The target is a bacterial plasmid stabilization system protein, or possibly one domain of it: MKIQWSPVALDRASECAAYIAVDKPAAAKDWIYELFDSVGLLASTPYMGRVVPELNNARYREILFGNYRVIYSIKAEHIEILTIRGVRQILASEKFD

The starting design is a 63-residue minibinder: ESENKKKMLRPLLNSIELYFEEFEEEFGSTDPEEAKEFLLSKGFSKKWLDGLYNLIKEVEKEQ

Folding the sequences together gives this model.
Amino acid sequence: MKIQWSPVALDRASECAAYIAVDKPAAAKDWIYELFDSVGLLASTPYMGRVVPELNNARYREILFGNYRVIYSIKAEHIEILTIRGVRQILASEKFD
Amino acid sequence: ESENKKKMLRPLLNSIELYFEEFEEEFGSTDPEEAKEFLLSKGFSKKWLDGLYNLIKEVEKEQ
């Protein structure tokens, strides 16, 4: 199954890598390569992620990569990588509204 | 290092190919400038597209 990265997900990945690169450019490269490798596993194992509980919609799944959640959806012919969120962002969202 | 760049480049190119297939199906065009504008309309940034171009050049240079 092919993986399609959305522009939102790519922007988020770039932002995360840029943050790491301020102090550790080589680590930022390793991080982004490992991210793509982890997401690449979805091509052969689309259902390995859990359903995202706060979206209340079984079409949205997530895998964990470090302190981040990679949000994706399974389409008919491909997997779409929708965004990358920090684990803390979701918990903060639950607290107030 | 070269293998890692290829591993990253392939998923990016696969993603762009899927968007180009959508563009061609919807508009009947393969014009690179029109395809670029279609990607921008999908939310891709100029910065990201420039970064992809540089990555392609780096992989080609190592060959």
């Amino acid at each position: 199954m092919k993986i399609q990265w959305s522009p939102v997900a790519l922007d988020r990945a770039s932002e995360c890598a840029a943050y790491i690169a301020v102090d550790k450019p080589a680590a930022a490269k390793d991080w982004i390569y490992e991210l793509f490798d982890s997401v690449g596993l979805l091509a052969s194992t689309p259902y390995m992620g859990r359903v995202v509980p706060e979206l209340n919609n079984a079409r949205y799944r997530e895998i964990l990569f470090g302190n981040y959640r990679v949000i994706y959806s399974i389409k008919a012919e491909h997997i779409e990588i929708l965004t990358i969120r920090g684990v803390r962002q979701i918990l903060a969202s639950e607290k107030f509204d | 290092e070269s293998e890692n760049k290829k591993k990253m480049l392939r998923p990016l190119l696969n993603s762009i190919e899927l968007y180009f297939e959508e563009f061609e199906e919807e508009f009947g065009s393969t014009d690179p400038e029109e395809a670029k504008e279609f990607l921008l309309s999908k939310g891709f940034s100029k910065k990201w597209l420039d970064g992809l171009y540089n990555l392609i050049k780096e992989v080609e240079k190592e060959q």

The site combines the target's N-terminal strand (Ile3 to Trp5), nearby Lys2 and His78, and two helical stretches, one bearing Pro7 and Leu10, the other running from Lys29 to Asp37. The binder's first helix supplies most of the contacts, with the rest coming from a loop and its third helix. All structures and outcomes here are computed, not measured in a lab.

The first variant, F44V, changes the binder's loop phenylalanine, which rests on target Pro7. It scores far below the starting design. No reliable binding mode emerges, possibly because valine is too short to replace a ring lying against proline.

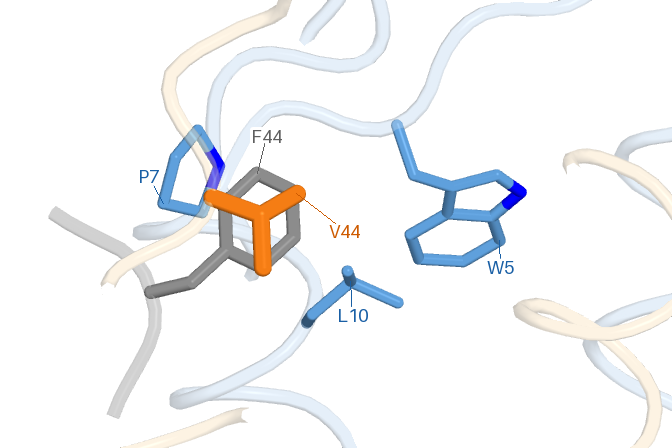
F44V is shown with the old side chain in gray, the new one in orange, and target Trp5, Pro7 and Leu10 in blue. The close-ups each come from a single predicted structure, whose polar contacts are dashed; some don't hold up in repeat predictions, and the text doesn't count them.

Y19L/G43M replaces Tyr19, which lies against target Gln4, and the loop's Gly43, which grazes target Pro7. Predicted binding is much weaker. The binder cannot be placed with confidence, and either mutation could be responsible.

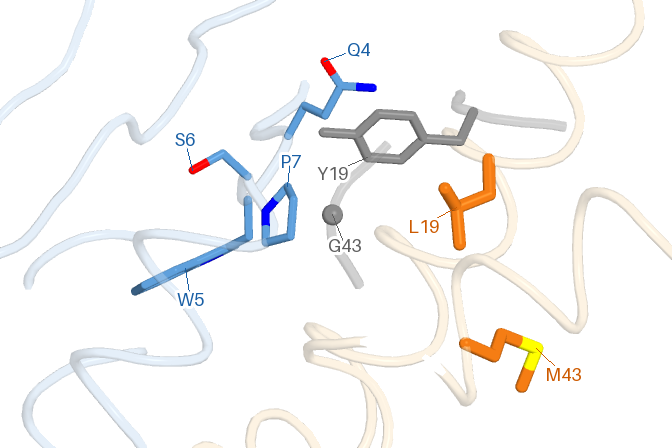
Y19L/G43M is overlaid on the earlier pose beside target Gln4 through Pro7.

G43M alone alters that glycine near target Pro7 while retaining Tyr19. It underperforms badly in silico, with no settled pose, so this mutation suffices to do harm. The loop may need a backbone shape that glycine adopts easily.

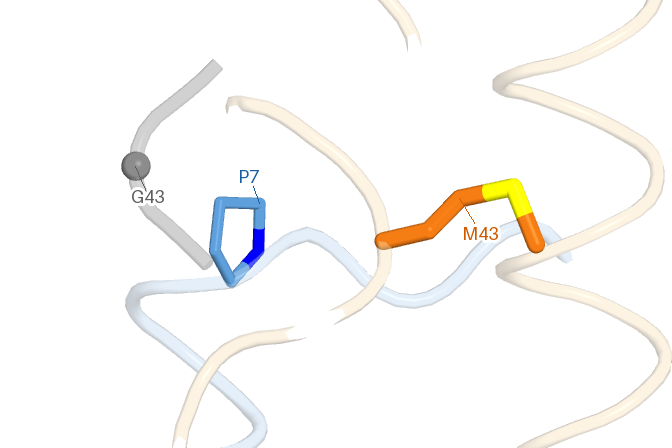
G43M is overlaid on the earlier pose near target Pro7.

K7R/N14D changes two first-helix residues: Lys7, which skims target Asp37, and Asn14, which skims target Ile3. The pair is expected to enhance affinity and becomes the working design. Arg7 forms a salt bridge with Asp37, while Asp14 settles against target Lys2. Arginine's longer reach and broad guanidinium group plausibly suit the carboxylate, though this variant cannot separate the two effects.

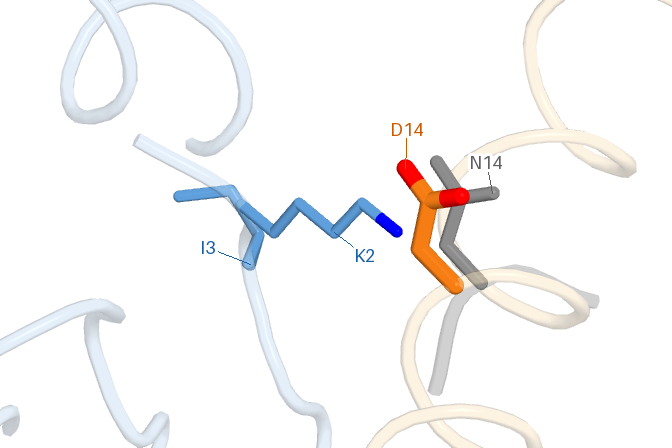
N14D appears beside target Lys2 and Ile3.

In S15F, phenylalanine replaces a first-helix serine that hydrogen-bonds to the backbone of target Ile3 and Trp5 and nestles against Gln4 and Trp5. The variant is expected to be a much weaker binder. Its placement is uncertain, probably because a ring cannot fit so close to the strand.

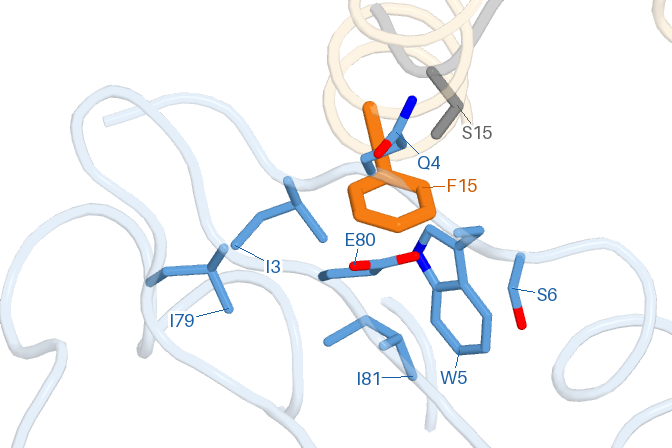
S15F is overlaid on the earlier pose among target Ile3 through Ser6 and Ile79 through Ile81.

F44M returns to the loop phenylalanine, which now touches target Pro7 and Leu10. It scores far below the working design and yields no dependable complex. With both valine and methionine falling short, this patch seems to need an aromatic shape as well as hydrophobicity.

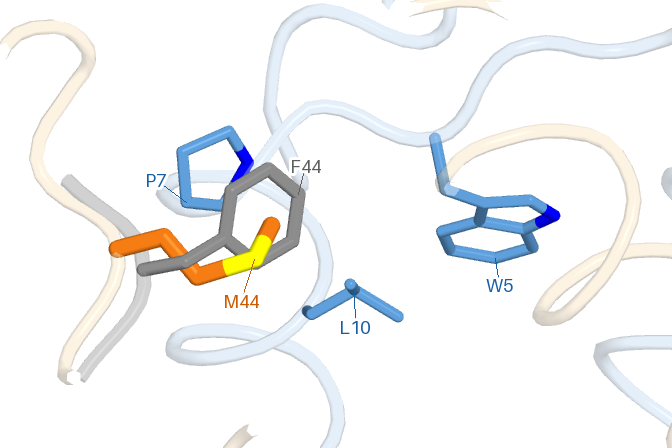
F44M is overlaid on the earlier pose with target Trp5, Pro7 and Leu10.

E22D/K42R alters Glu22 in the first helix, which has no lasting target contact, and Lys42 in the second, which only brushes target Pro7. Predicted binding is far weaker, and the pose becomes unreliable. Both charges are preserved, and the contacts do not explain the loss.

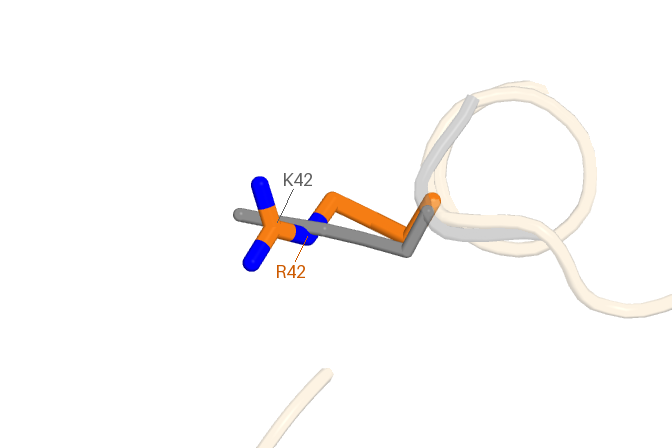
K42R is shown with no target residue close enough to draw.

D14T/K42V removes the charges of Asp14, next to target Lys2, and Lys42, at the fringe of target Pro7. The variant scores about level with the working design and is not kept. Thr14 still meets Lys2 and Val42 remains marginal, although binder Glu17 loses its salt bridge to Lys2. Neither removed charge appears essential.

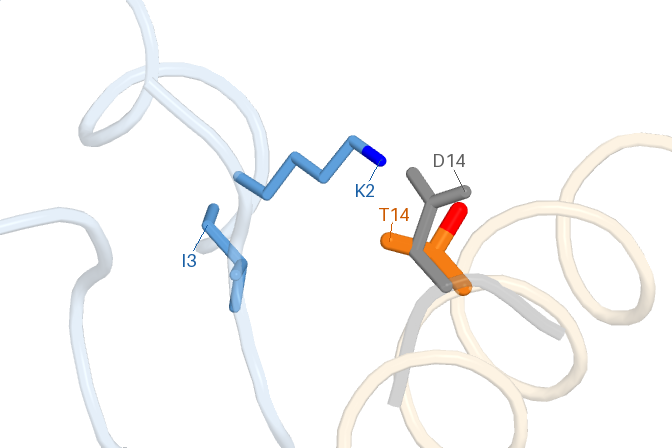
D14T is drawn with target Lys2 and Ile3.

L12A/G43I shortens Leu12, seated on target Leu10 and Phe36, and enlarges Gly43, near target Pro7. It underperforms by a wide margin in silico, leaving no trustworthy pose. Alanine may open a hydrophobic gap, but given the G43M result, losing the glycine could be enough.

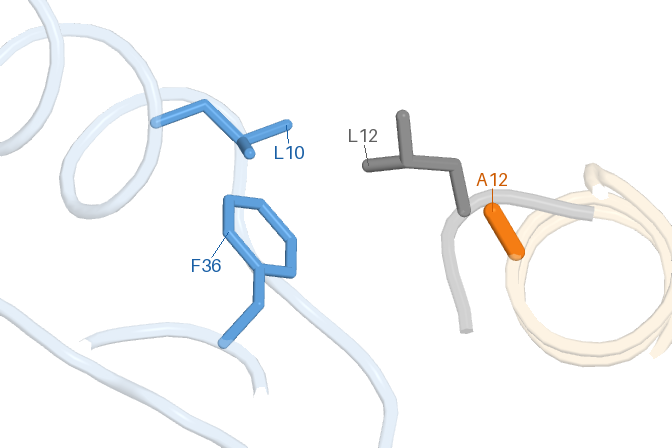
L12A is overlaid on the earlier pose beside target Leu10 and Phe36.

N4H/E22K replaces Asn4, which leans on target Tyr33, and reverses the charge of Glu22, which lacks a regular target partner. This is expected to reduce affinity sharply. No clear binding mode remains to explain why. Both variants that alter Glu22 fare poorly, but neither isolates it.

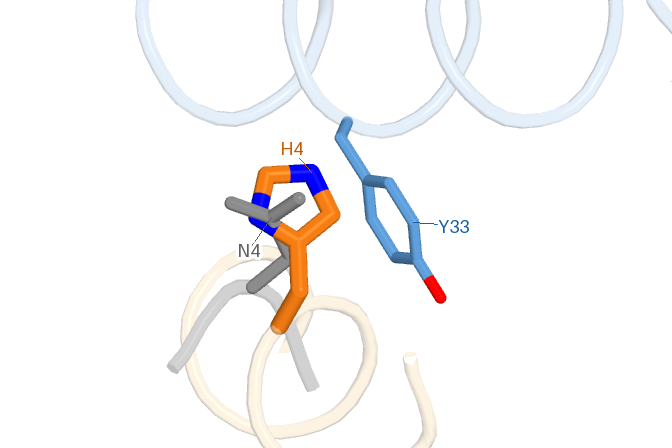
N4H is overlaid on the earlier pose next to target Tyr33.

L18Q puts an amide in place of the first-helix leucine that lies among target Lys2, Gln4 and His78. It scores below the working design. The pose is uncertain, but the result suggests that these polar residues offer their carbon-rich surfaces to a nonpolar partner.

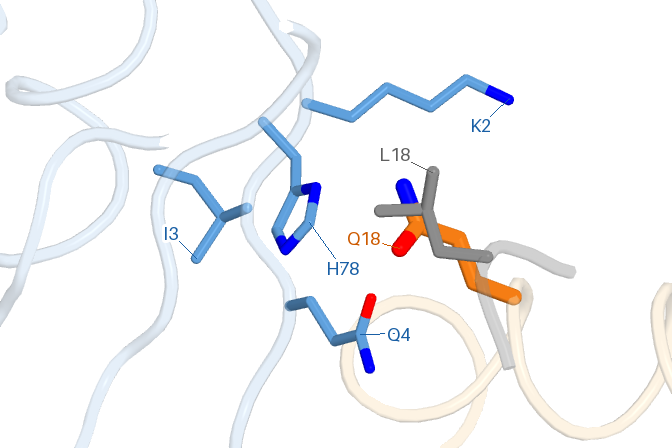
L18Q appears with target Lys2, Ile3, Gln4 and His78.

N4D/K5I changes Asn4, in contact with target Tyr33, and Lys5, which hardly reaches that ring. Predicted binding is essentially unchanged, and the working design stands. Asp4 and Ile5 reproduce the old contacts, which probably accounts for the tie.

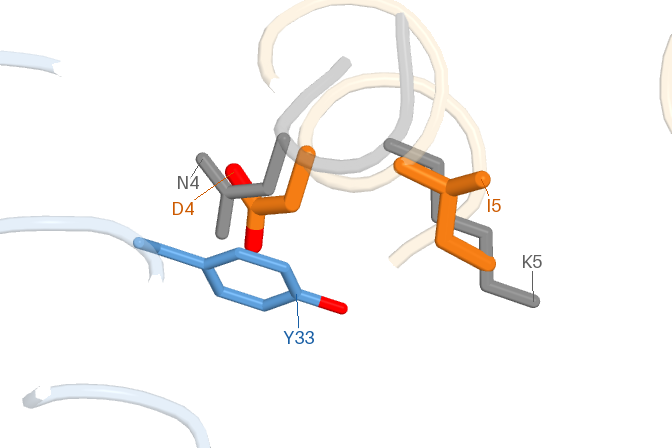
N4D/K5I is shown beside target Tyr33.

E1D/D14N alters the binder's first residue, which has no stable target contact, and reverts Asp14, which rests against target Lys2. The variant performs about equally in silico and is set aside. Asn14 again only skims target Ile3. Unless E1D compensates, this points to Arg7 as the main source of the earlier gain.

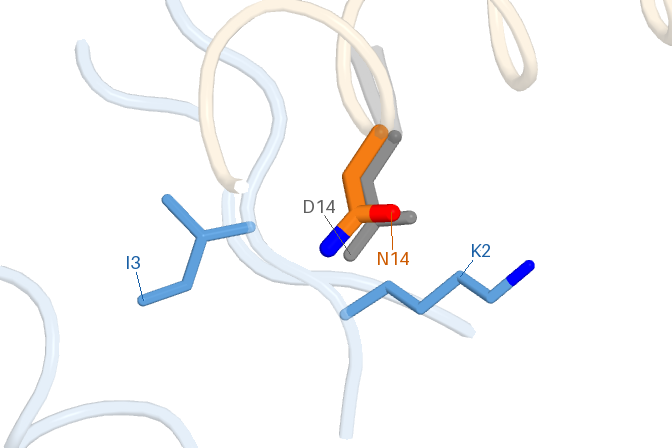
D14N is drawn near target Lys2 and Ile3.

S2E/L18I changes Ser2, which makes no persistent target contact, and Leu18, which touches target Lys2, Gln4 and His78. A weaker binder is expected, and its position is poorly defined. Isoleucine's branching near the backbone may suit the site or the helix less well, although S2E could contribute.

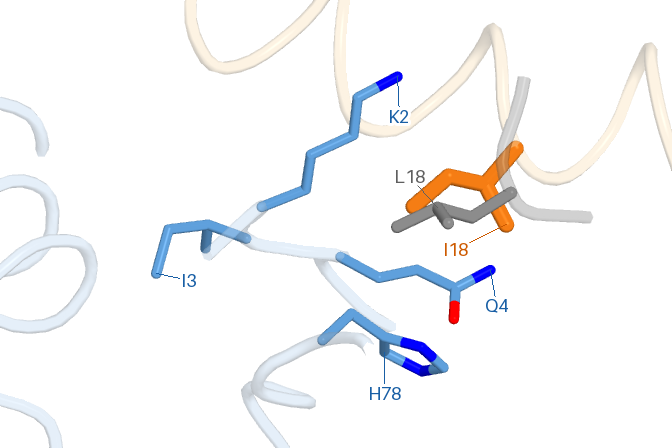
L18I appears among target Lys2, Ile3, Gln4 and His78.

M8F/P11W introduces two rings into the first helix, where Met8 touches target Tyr33 and Phe36, and Pro11 touches Phe36. It underperforms in silico. Phe8 now meets target Ile32 and Tyr33, and Trp11 covers Tyr33 and Phe36. Binder Glu21 gains a salt bridge to target Lys2, and Ser15 gains a backbone-to-backbone hydrogen bond with target Trp5 while losing its bond to Ile3. Binder Asp14 leaves Lys2, and Arg7 loses its bridge to target Asp37. The added bulk may shift the helix at that bridge's expense.

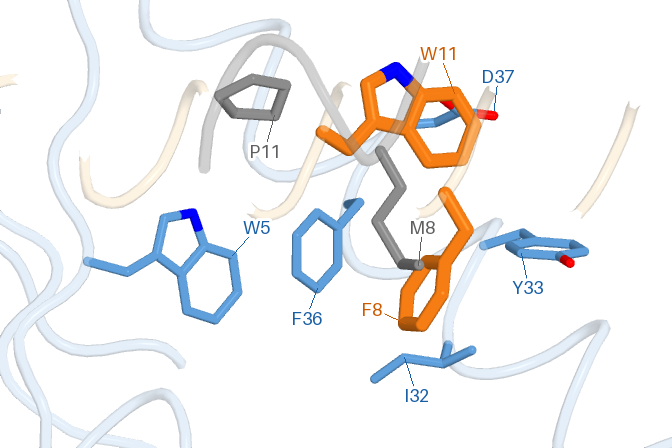
M8F/P11W is shown with target Trp5, Ile32, Tyr33, Phe36 and Asp37.

N4D/P11Y replaces Asn4, on target Tyr33, and Pro11, on target Phe36. It outperforms the working design in silico and takes its place. Tyr11 lies across target Tyr33, Phe36 and Asp37 and hydrogen-bonds to Asp37. Asp4 forms a salt bridge with target Lys29 and a backbone hydrogen bond to Tyr33. The shifts just seen at binder Asp14, Ser15 and Glu21 recur, and Met8 leaves Phe36, but this time Arg7 keeps its bridge and also contacts Tyr33. Tyrosine plausibly suits an aromatic patch with an acidic rim. N4D made no evident difference alongside K5I, yet its new contacts mean it may share the credit here.

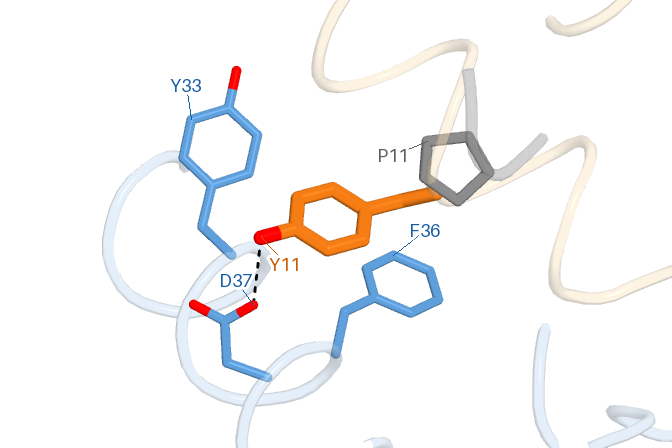
P11Y is shown against target Tyr33, Phe36 and Asp37, with the old binder overlaid on the new pose.

R7M/E17Q neutralizes Arg7, which touches target Tyr33 and pairs with Asp37, and Glu17, which pairs with target Lys2. Predicted binding is weaker. Met7 retains only the Tyr33 contact, Gln17 scarcely reaches Lys2, and binder Tyr11 no longer presses against Asp37. Losing two salt bridges is the likely cause, though their separate contributions are unknown.

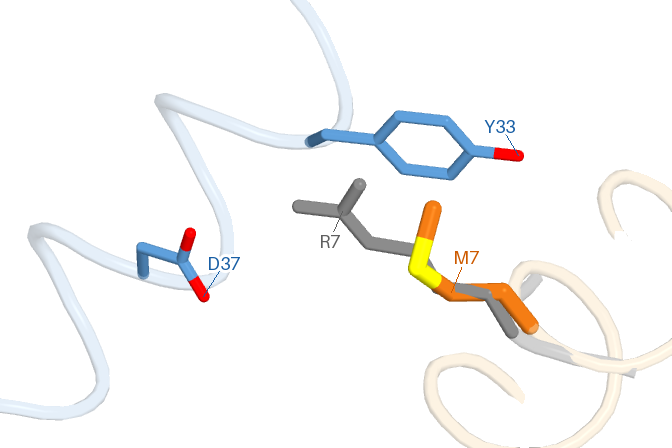
R7M is drawn beside target Tyr33 and Asp37.

L52F enlarges a third-helix leucine that has no sustained contact with the target. It scores above the working design and is carried forward. Phe52 makes no lasting target contact either, so the interface offers no explanation. Better packing within the binder is one possibility.

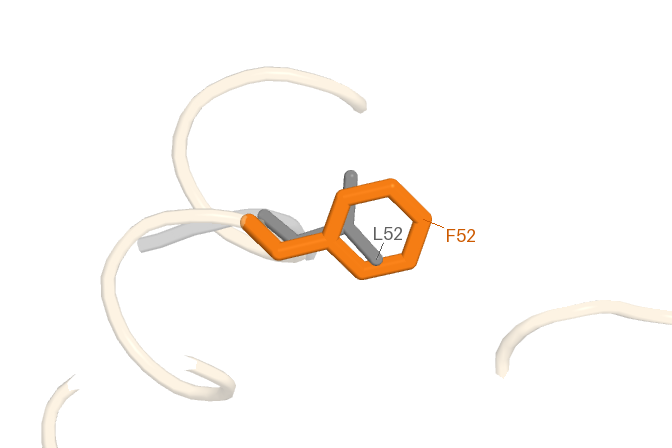
L52F is shown with no target residue within drawing range.

S15A removes the hydroxyl from Ser15, which sits against target Trp5 and shares a backbone-to-backbone hydrogen bond with it. Expected affinity is about the same, and serine stays. Alanine preserves both contacts. Taken with S15F, this suggests that small size matters more here than the hydroxyl.

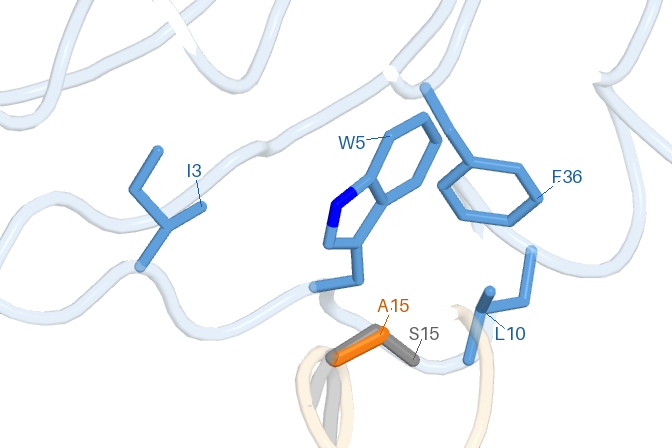
S15A appears with target Ile3, Trp5, Leu10 and Phe36.

The best design carries N4D/K7R/P11Y/N14D/L52F, scores far above the start and has a confidently predicted interface: ESEDKKRMLRYLLDSIELYFEEFEEEFGSTDPEEAKEFLLSKGFSKKWLDGFYNLIKEVEKEQ

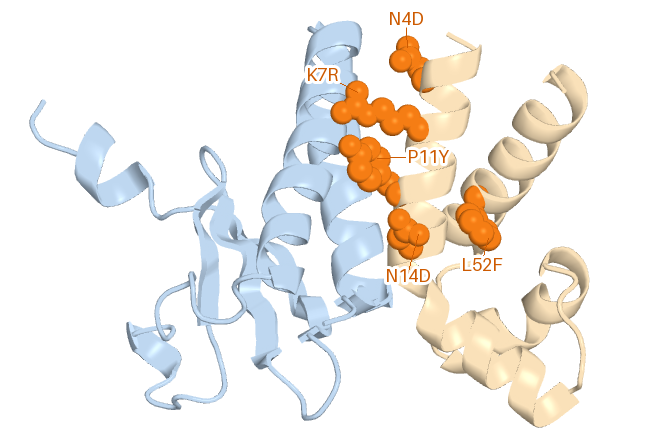
The final complex is shown with the target in pale blue, the binder in pale orange and side chains that differ from the start as orange spheres.

The predictions favor a binder helix with a nonpolar center and complementary charges toward both ends. At one end, binder Asp4 and Arg7 pair with target Lys29 and Asp37; at the other, Glu17 and Glu21 pair with target Lys2. Between them, binder Met8, Tyr11 and Leu12 cover target Ile32, Tyr33 and Phe36, with the tyrosine also bonding to Asp37. Along the target's strand, the preference is for serine or alanine at binder position 15 and leucine at 18, with Tyr19 retained against target Gln4. Beyond that helix, binder Phe44 and Trp48 cover the target's Pro7 and Leu10 patch, Ser45 hydrogen-bonds to target Asp11, and phenylalanine is favored at binder position 52. Position 14 appears to accept several small polar residues.

The same predictions argue against bulk at binder position 15, replacing Gly43 or Leu18, removing the ring at 44, combining Phe8 with Trp11, or neutralizing Arg7 and Glu17 together. Changes to binder Glu22 also deserve caution, although that evidence comes only from paired mutations.